Student: The target is a PIN domain protein from Methanobrevibacter: MMNKIFIDTSFIIPIFKKNDKSRLIIEKNKDILFENECYISNGVLNEVITVVMMKTKNIKLTEKAYYFLNDNFNIINEFEIEKYNDRVFTLFKKYNEKNYKASFIDCSSIIIVNNLDLDYVVSLDKFFNKFKEIELLKLE

The starting nanobody, numbered sequentially along its chain, is: EVQLVESGGGLVQPGRSLTLSCAASGFTLSKYENGWYRQAPGKQRELVAAIMDILKKYADSVKGRFTISRDNAKNSIYLQMNSLRPEDTALYYCAALHKGRNEKYWGQGTQVTVSS

The predicted pose of the binder on its target:
Amino acid sequence: MMNKIFIDTSFIIPIFKKNDKSRLIIEKNKDILFENECYISNGVLNEVITVVMMKTKNIKLTEKAYYFLNDNFNIINEFEIEKYNDRVFTLFKKYNEKNYKASFIDCSSIIIVNNLDLDYVVSLDKFFNKFKEIELLKLE
Amino acid sequence: EVQLVESGGGLVQPGRSLTLSCAASGFTLSKYENGWYRQAPGKQRELVAAIMDILKKYADSVKGRFTISRDNAKNSIYLQMNSLRPEDTALYYCAALHKGRNEKYWGQGTQVTVSS
């Protein structure tokens, strides 16, 4: 019935930053969050909170983002993955040697998706298209 | 002890408005995805509106006419139904979807009848 989807930071930030240029894409695609089992990592949570506060300088809005994620998403404890940091860094090194400019958190997301057999990644970042082992959900 | 109780249904004329309420007890609504569903006689239950904090979703047939909202202090959700039509006639259910499960908690329903 429902897919298990991993939600990247890039899809979440525009929900809370009113004037974000990606807001229209989010409005067209927000139903994905209602229709599927939504997953994030602690890394994504950390990044969302940090970026929302940094970009908006609004603690009340940041608080809404925090509870939105905690109340509506399955938050994965990625540190339970065997040799998690080493596996993420190995991938990080591989892609940055190829000049893909991969972030550690993007590589973390790939390791998590594969380890938990999640169905899709939801992201505005086209970087995820470069991975054969994961499938980026097509957005409208 | 988990309970969802709908109220506010009734018989109304086309073009009029109703507000449905759903109060939860035994759990915190905001930790679940909440929604309103409806079922007309002989039809399958369908989603009317869902709320995920600041995000809202509506069936195409009710967009622009219905508004879902949530009051966390009252542990309640609401459905404001404007410009009611005969095809909105149905038993309306409140639901809460538990995170990470394909299981929903349901209320008993409140009847909305739109007729001249």

Tutor: All structures and binding changes here are computational predictions, not experimental observations.

Student: Do I51Y, L55V and K99A improve the binder's recognition of the target?

Tutor: No, predicted recognition worsens greatly, with no reliable binding pose. Binder L55 originally rests against the target's hydrophobic I15, F34 and F68, while I51 and K99 make only glancing contact. The shorter valine may underfill that patch, though the three replacements cannot be separated.

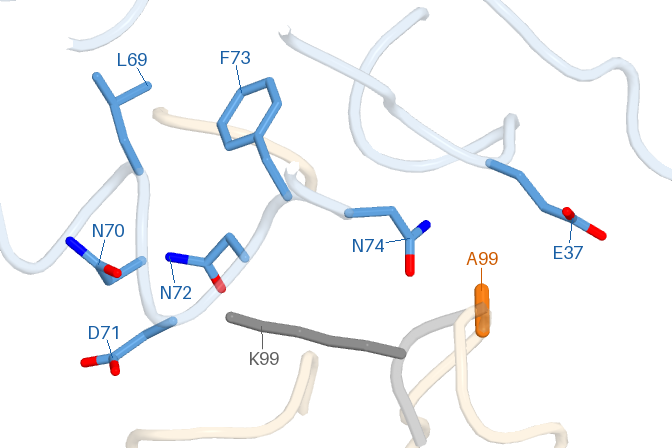
K99A overlaid on the earlier pose, with the old side chain gray, the new one orange, and target residues including D71 and N72 blue. Each close-up shows one of several predicted models, with close polar atoms joined by dashes; the text goes by what most predictions agree on, which may be fewer bonds.

Student: How does the K31Y, A50M, L55K variant compare with the start in affinity?

Tutor: It is predicted to fall far short, and cannot be placed convincingly. Lysine at 55 would bring charge into the hydrophobic patch, and methionine may crowd the spot where binder A50 meets target F34.

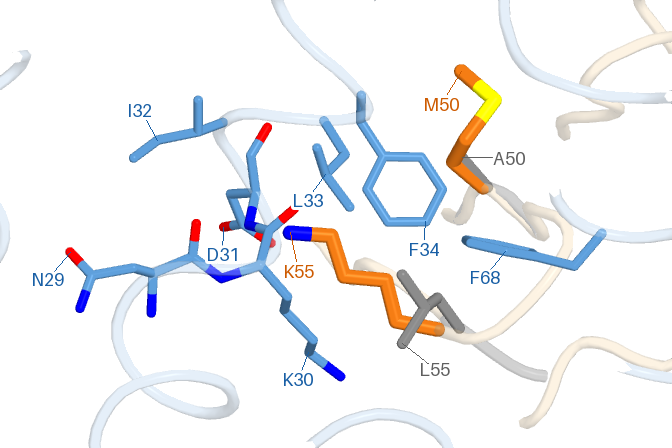
L55K and A50M overlaid on the earlier pose, near target L33, F34 and F68.

Student: Would the K31R, G100P, R101H variant bind less well than the start?

Tutor: No, it is predicted to bind far better, and becomes the working design. Where lysine only grazes target D71, R31 forms a salt bridge with it and also lies against target Y67. P100 settles onto target N72 and F73, and may stiffen CDR3 compared with glycine. Position 101 has no lasting contact either way, so the other two are likelier contributors.

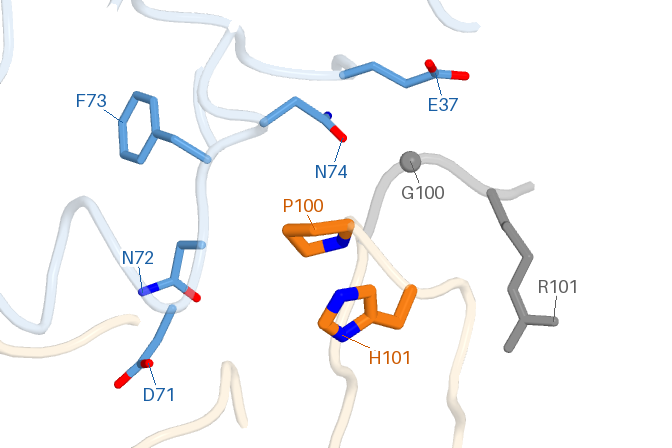
G100P and R101H, with target D71, N72, F73 and N74.

Student: Are I54V, K56I and L97I harmful or helpful to the complex?

Tutor: Neither; the prediction is roughly neutral, so they are not kept. V54 has a lighter touch on target I15 than isoleucine, and position 97 stays off the interface. Position 56 hydrogen-bonds to target K30 through its backbone, which isoleucine does too.

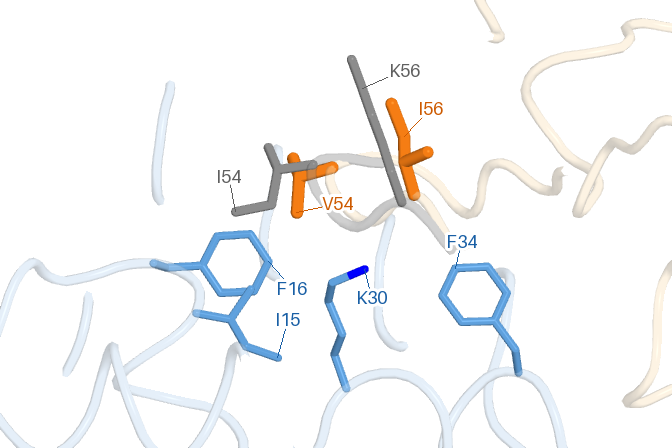
K56I and I54V, with target I15, F16 and K30.

Student: Do M52L, I54M and P100S improve recognition?

Tutor: No, computed recognition worsens greatly. L52 retains target F34, F68 and N72, and M54 reaches target F16 as well as I15. However, S100 loses proline's snug fit, and binder K99 loses its hydrogen bond to the backbone of target F34. A looser CDR3 is one plausible cause.

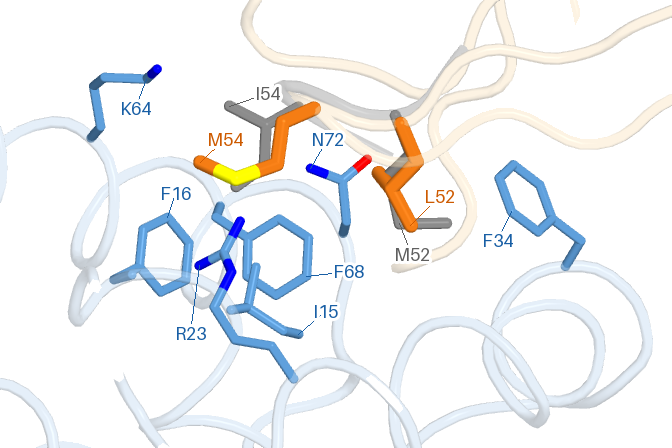
M52L and I54M, with target I15, F16, F34 and F68.

Student: How does the I54V, K56I, H98Q, K104E variant compare with the working design?

Tutor: It outperforms it in predicted affinity, and all four replacements carry forward. Q98 rests against target D71, replacing histidine's hydrogen bond to that residue's backbone, while E104 makes no stable contact. Binder D53 gains a salt bridge to target K64, and P100 adds target N74. Since I54V and K56I are neutral alongside L97I, the gain may come from H98Q or K104E.

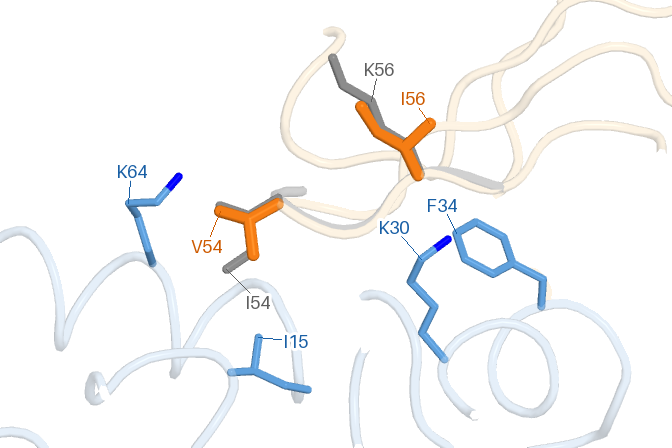
K56I and I54V, with target I15, K30 and K64.

Student: Would the M52I, L97I, N102G variant bind less well?

Tutor: Yes, far less well by prediction, with no dependable pose. Of these positions only 52 touches the target, at F34, F68 and N72. Branched isoleucine may fit there less easily than flexible methionine, and glycine may loosen CDR3.

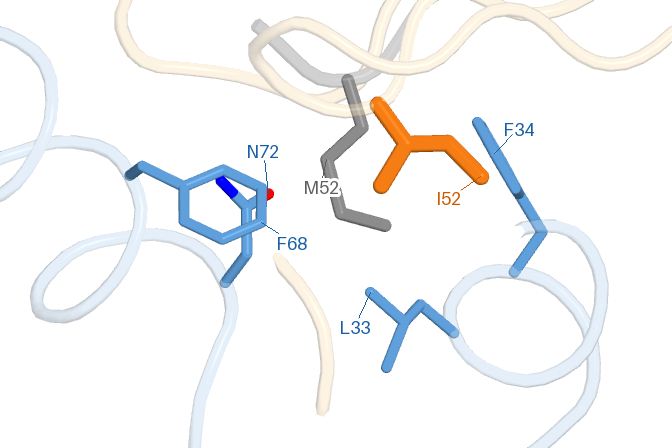
M52I overlaid on the earlier pose, near target F34, F68 and N72.

Student: Are L29V, N34T and M52I harmful or helpful?

Tutor: Harmful, as modelled. I52 keeps methionine's three target partners, and binder positions 29 and 34 have no steady ones, so the contacts do not explain the loss.

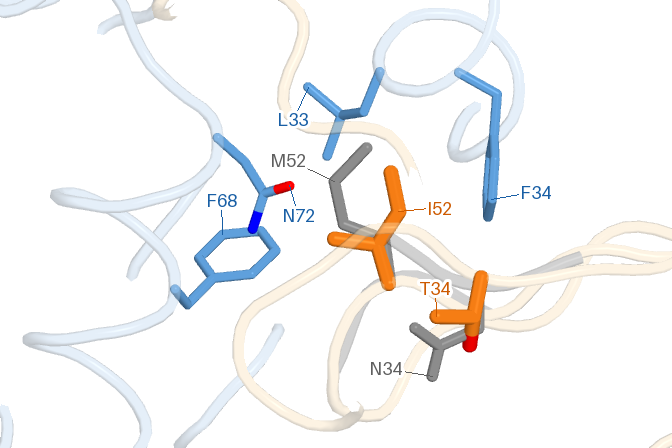
M52I and N34T, with target L33, F34, F68 and N72.

Student: Do R31Y, I56W, Q98N and K99M improve recognition?

Tutor: No, predicted recognition drops sharply, and the pose is uncertain. Tyrosine cannot reproduce R31's salt bridge to target D71. The other replacements might disturb binder Q98's contact with that aspartate, or the hydrogen bonds from I56 and K99 to target K30 and F34.

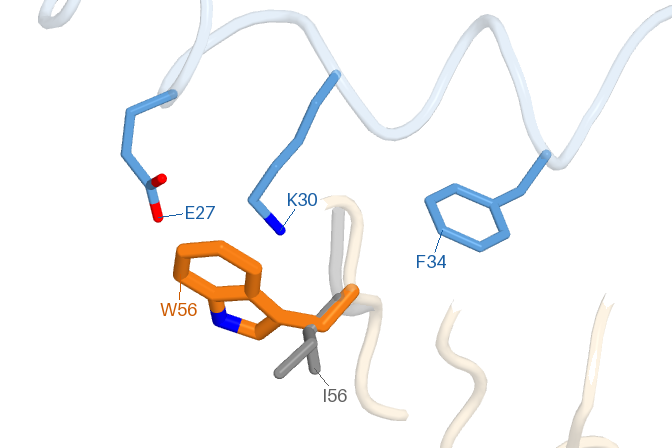
I56W overlaid on the earlier pose, near target E27, K30 and F34.

Student: How does the R31K, E33W, M52S variant compare in affinity?

Tutor: It is expected to fall far short, and no trustworthy pose emerges. Small, polar serine probably cannot cover target F34 and F68 as methionine does. Tryptophan may be too bulky where binder E33 meets F34, and lysine may hold target D71 less well than arginine.

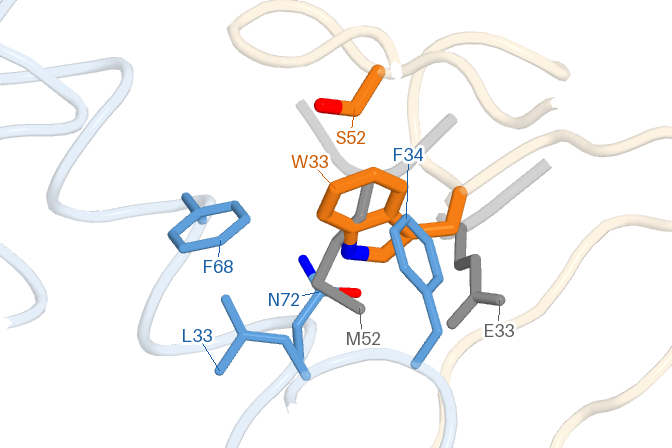
E33W and M52S, with target F34, F68 and N72.

Student: Would the I51L, V54A, L55Y variant bind less well?

Tutor: Yes, predicted binding is weaker. Y55 keeps target I15, K30 and F34 but loses F68, and A54 gives up valine's faint contacts. Position 51 still only brushes target F34. Poorer coverage of the hydrophobic patch is a likely reason.

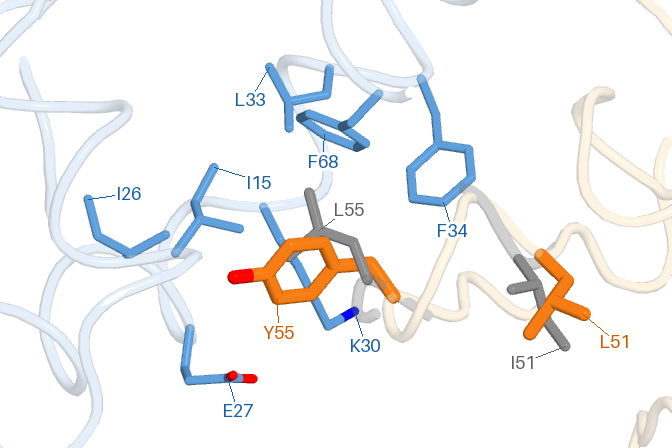
L55Y and I51L, with target I15, K30, F34 and F68.

Student: Are M52Q, D53L and I56Q harmful or helpful?

Tutor: Very harmful, in the prediction. Q52 adds a hydrogen bond to target N72, and Q56 keeps the backbone bond to target K30. But L53 trades the salt bridge with target K64 for contact with F16, and binder L55 comes away from target I15 and F68. An extra polar bond apparently cannot offset those losses.

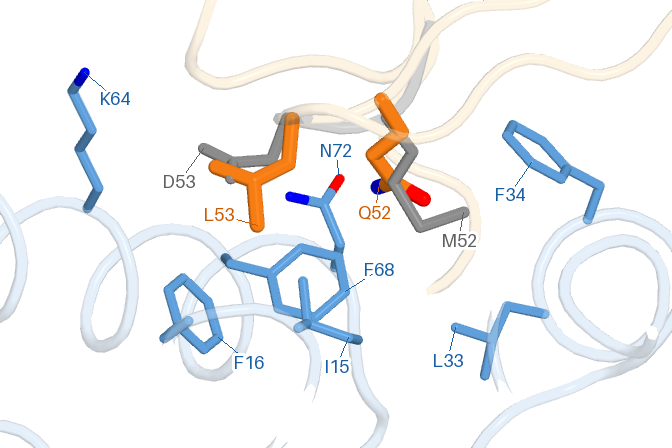
M52Q and D53L, with target F16, K64, F68 and N72.

Student: Do R31G, A50I and V54W improve recognition?

Tutor: No, modelled recognition is much worse, without a credible pose. Glycine removes the side chain that engages target Y67 and D71, while larger residues at 50 and 54 may crowd target F34 and I15.

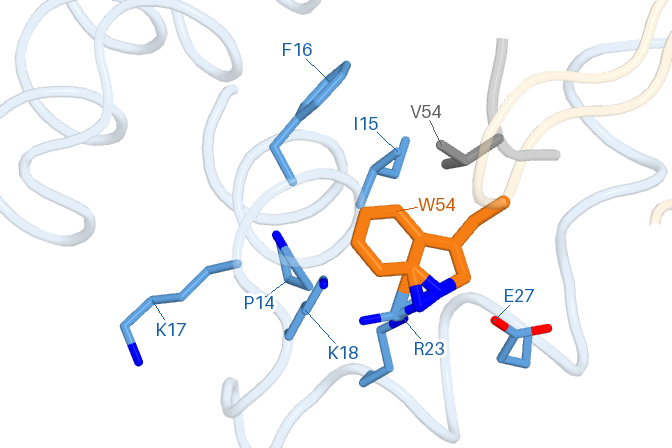
V54W, with target I15, F16 and R23.

Student: How does the A50L, M52F, K57M, K99F variant compare?

Tutor: Its predicted affinity falls far short, and its placement is unresolved. All four original residues contact target F34, so added bulk may overcrowd that area. Methionine also cannot preserve binder K57's salt bridge to target E35.

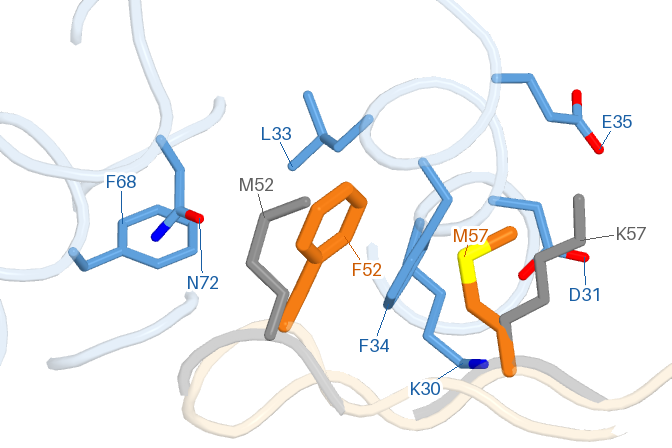
M52F and K57M overlaid on the earlier pose, near target F34, E35 and F68.

Student: Would the L29V, D53N, E103I variant bind less well?

Tutor: No, it is predicted to bind better, and becomes the working design. N53 stays against target F68 and exchanges the salt bridge with target K64 for a hydrogen bond to its backbone; asparagine's amide can donate such a bond, unlike aspartate's carboxylate. Binder V54 also gains target F16. Positions 29 and 103 lack steady contacts, but could contribute indirectly.

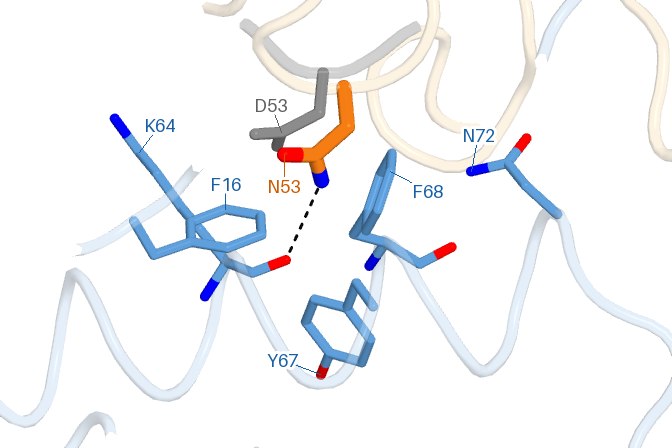
D53N, with target F16, K64 and F68.

Student: Are T28A, M52I, N53D and K57Y harmful or helpful?

Tutor: Harmful, according to the prediction. I52 loses target L33, and Y57 loses the salt bridge to target E35. D53 regains its bridge to target K64 but leaves F68, and binder K99's hydrogen bond disappears. Position 28 remains out of contact. Any of these losses could matter.

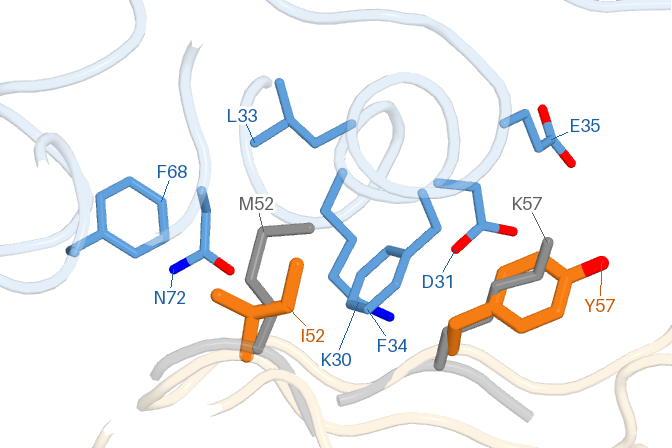
K57Y and M52I, with target L33, F34, E35 and F68.

Student: Which design comes out best overall?

Tutor: The one carrying L29V, K31R, D53N, I54V, K56I, H98Q, G100P, R101H, E103I and K104E. It is predicted to bind far better than the start, with a confidently modelled interface. Its sequence is: EVQLVESGGGLVQPGRSLTLSCAASGFTVSRYENGWYRQAPGKQRELVAAIMNVLIKYADSVKGRFTISRDNAKNSIYLQMNSLRPEDTALYYCAALQKPHNIEYWGQGTQVTVSS

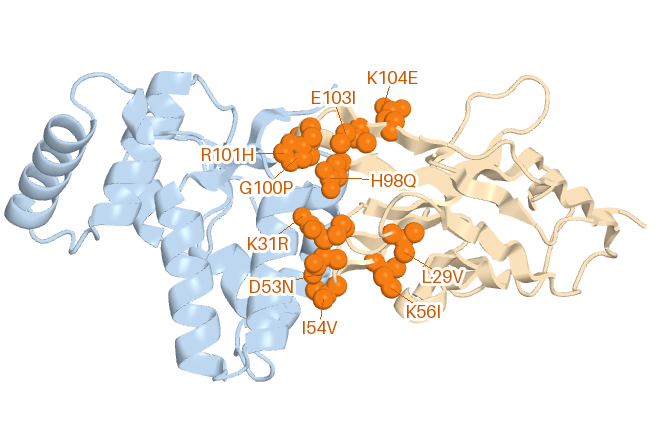
The final complex, with the target pale blue, the binder pale orange, and side chains that differ from the start as orange spheres.

Student: What does this target want from a binder?

Tutor: The predictions favor covering target F34, F68, I15 and F16 with modestly sized hydrophobic CDR2 residues: small A50, flexible M52, and aliphatic V54 and L55. Around them, they favor binder R31 and K57 paired with target D71 and E35, N53 and K99 bonded to the target's backbone, and P100 against target N72, F73 and N74. Binder position 56 bonds through its own backbone and accepts lysine or isoleucine.

Because replacements come in groups, individual preferences remain inferences. Still, the predictions favor avoiding bulk at 50, substitutes for M52 or L55, added tryptophans around the hydrophobic patch, and the loss of R31, K57, K99 or P100.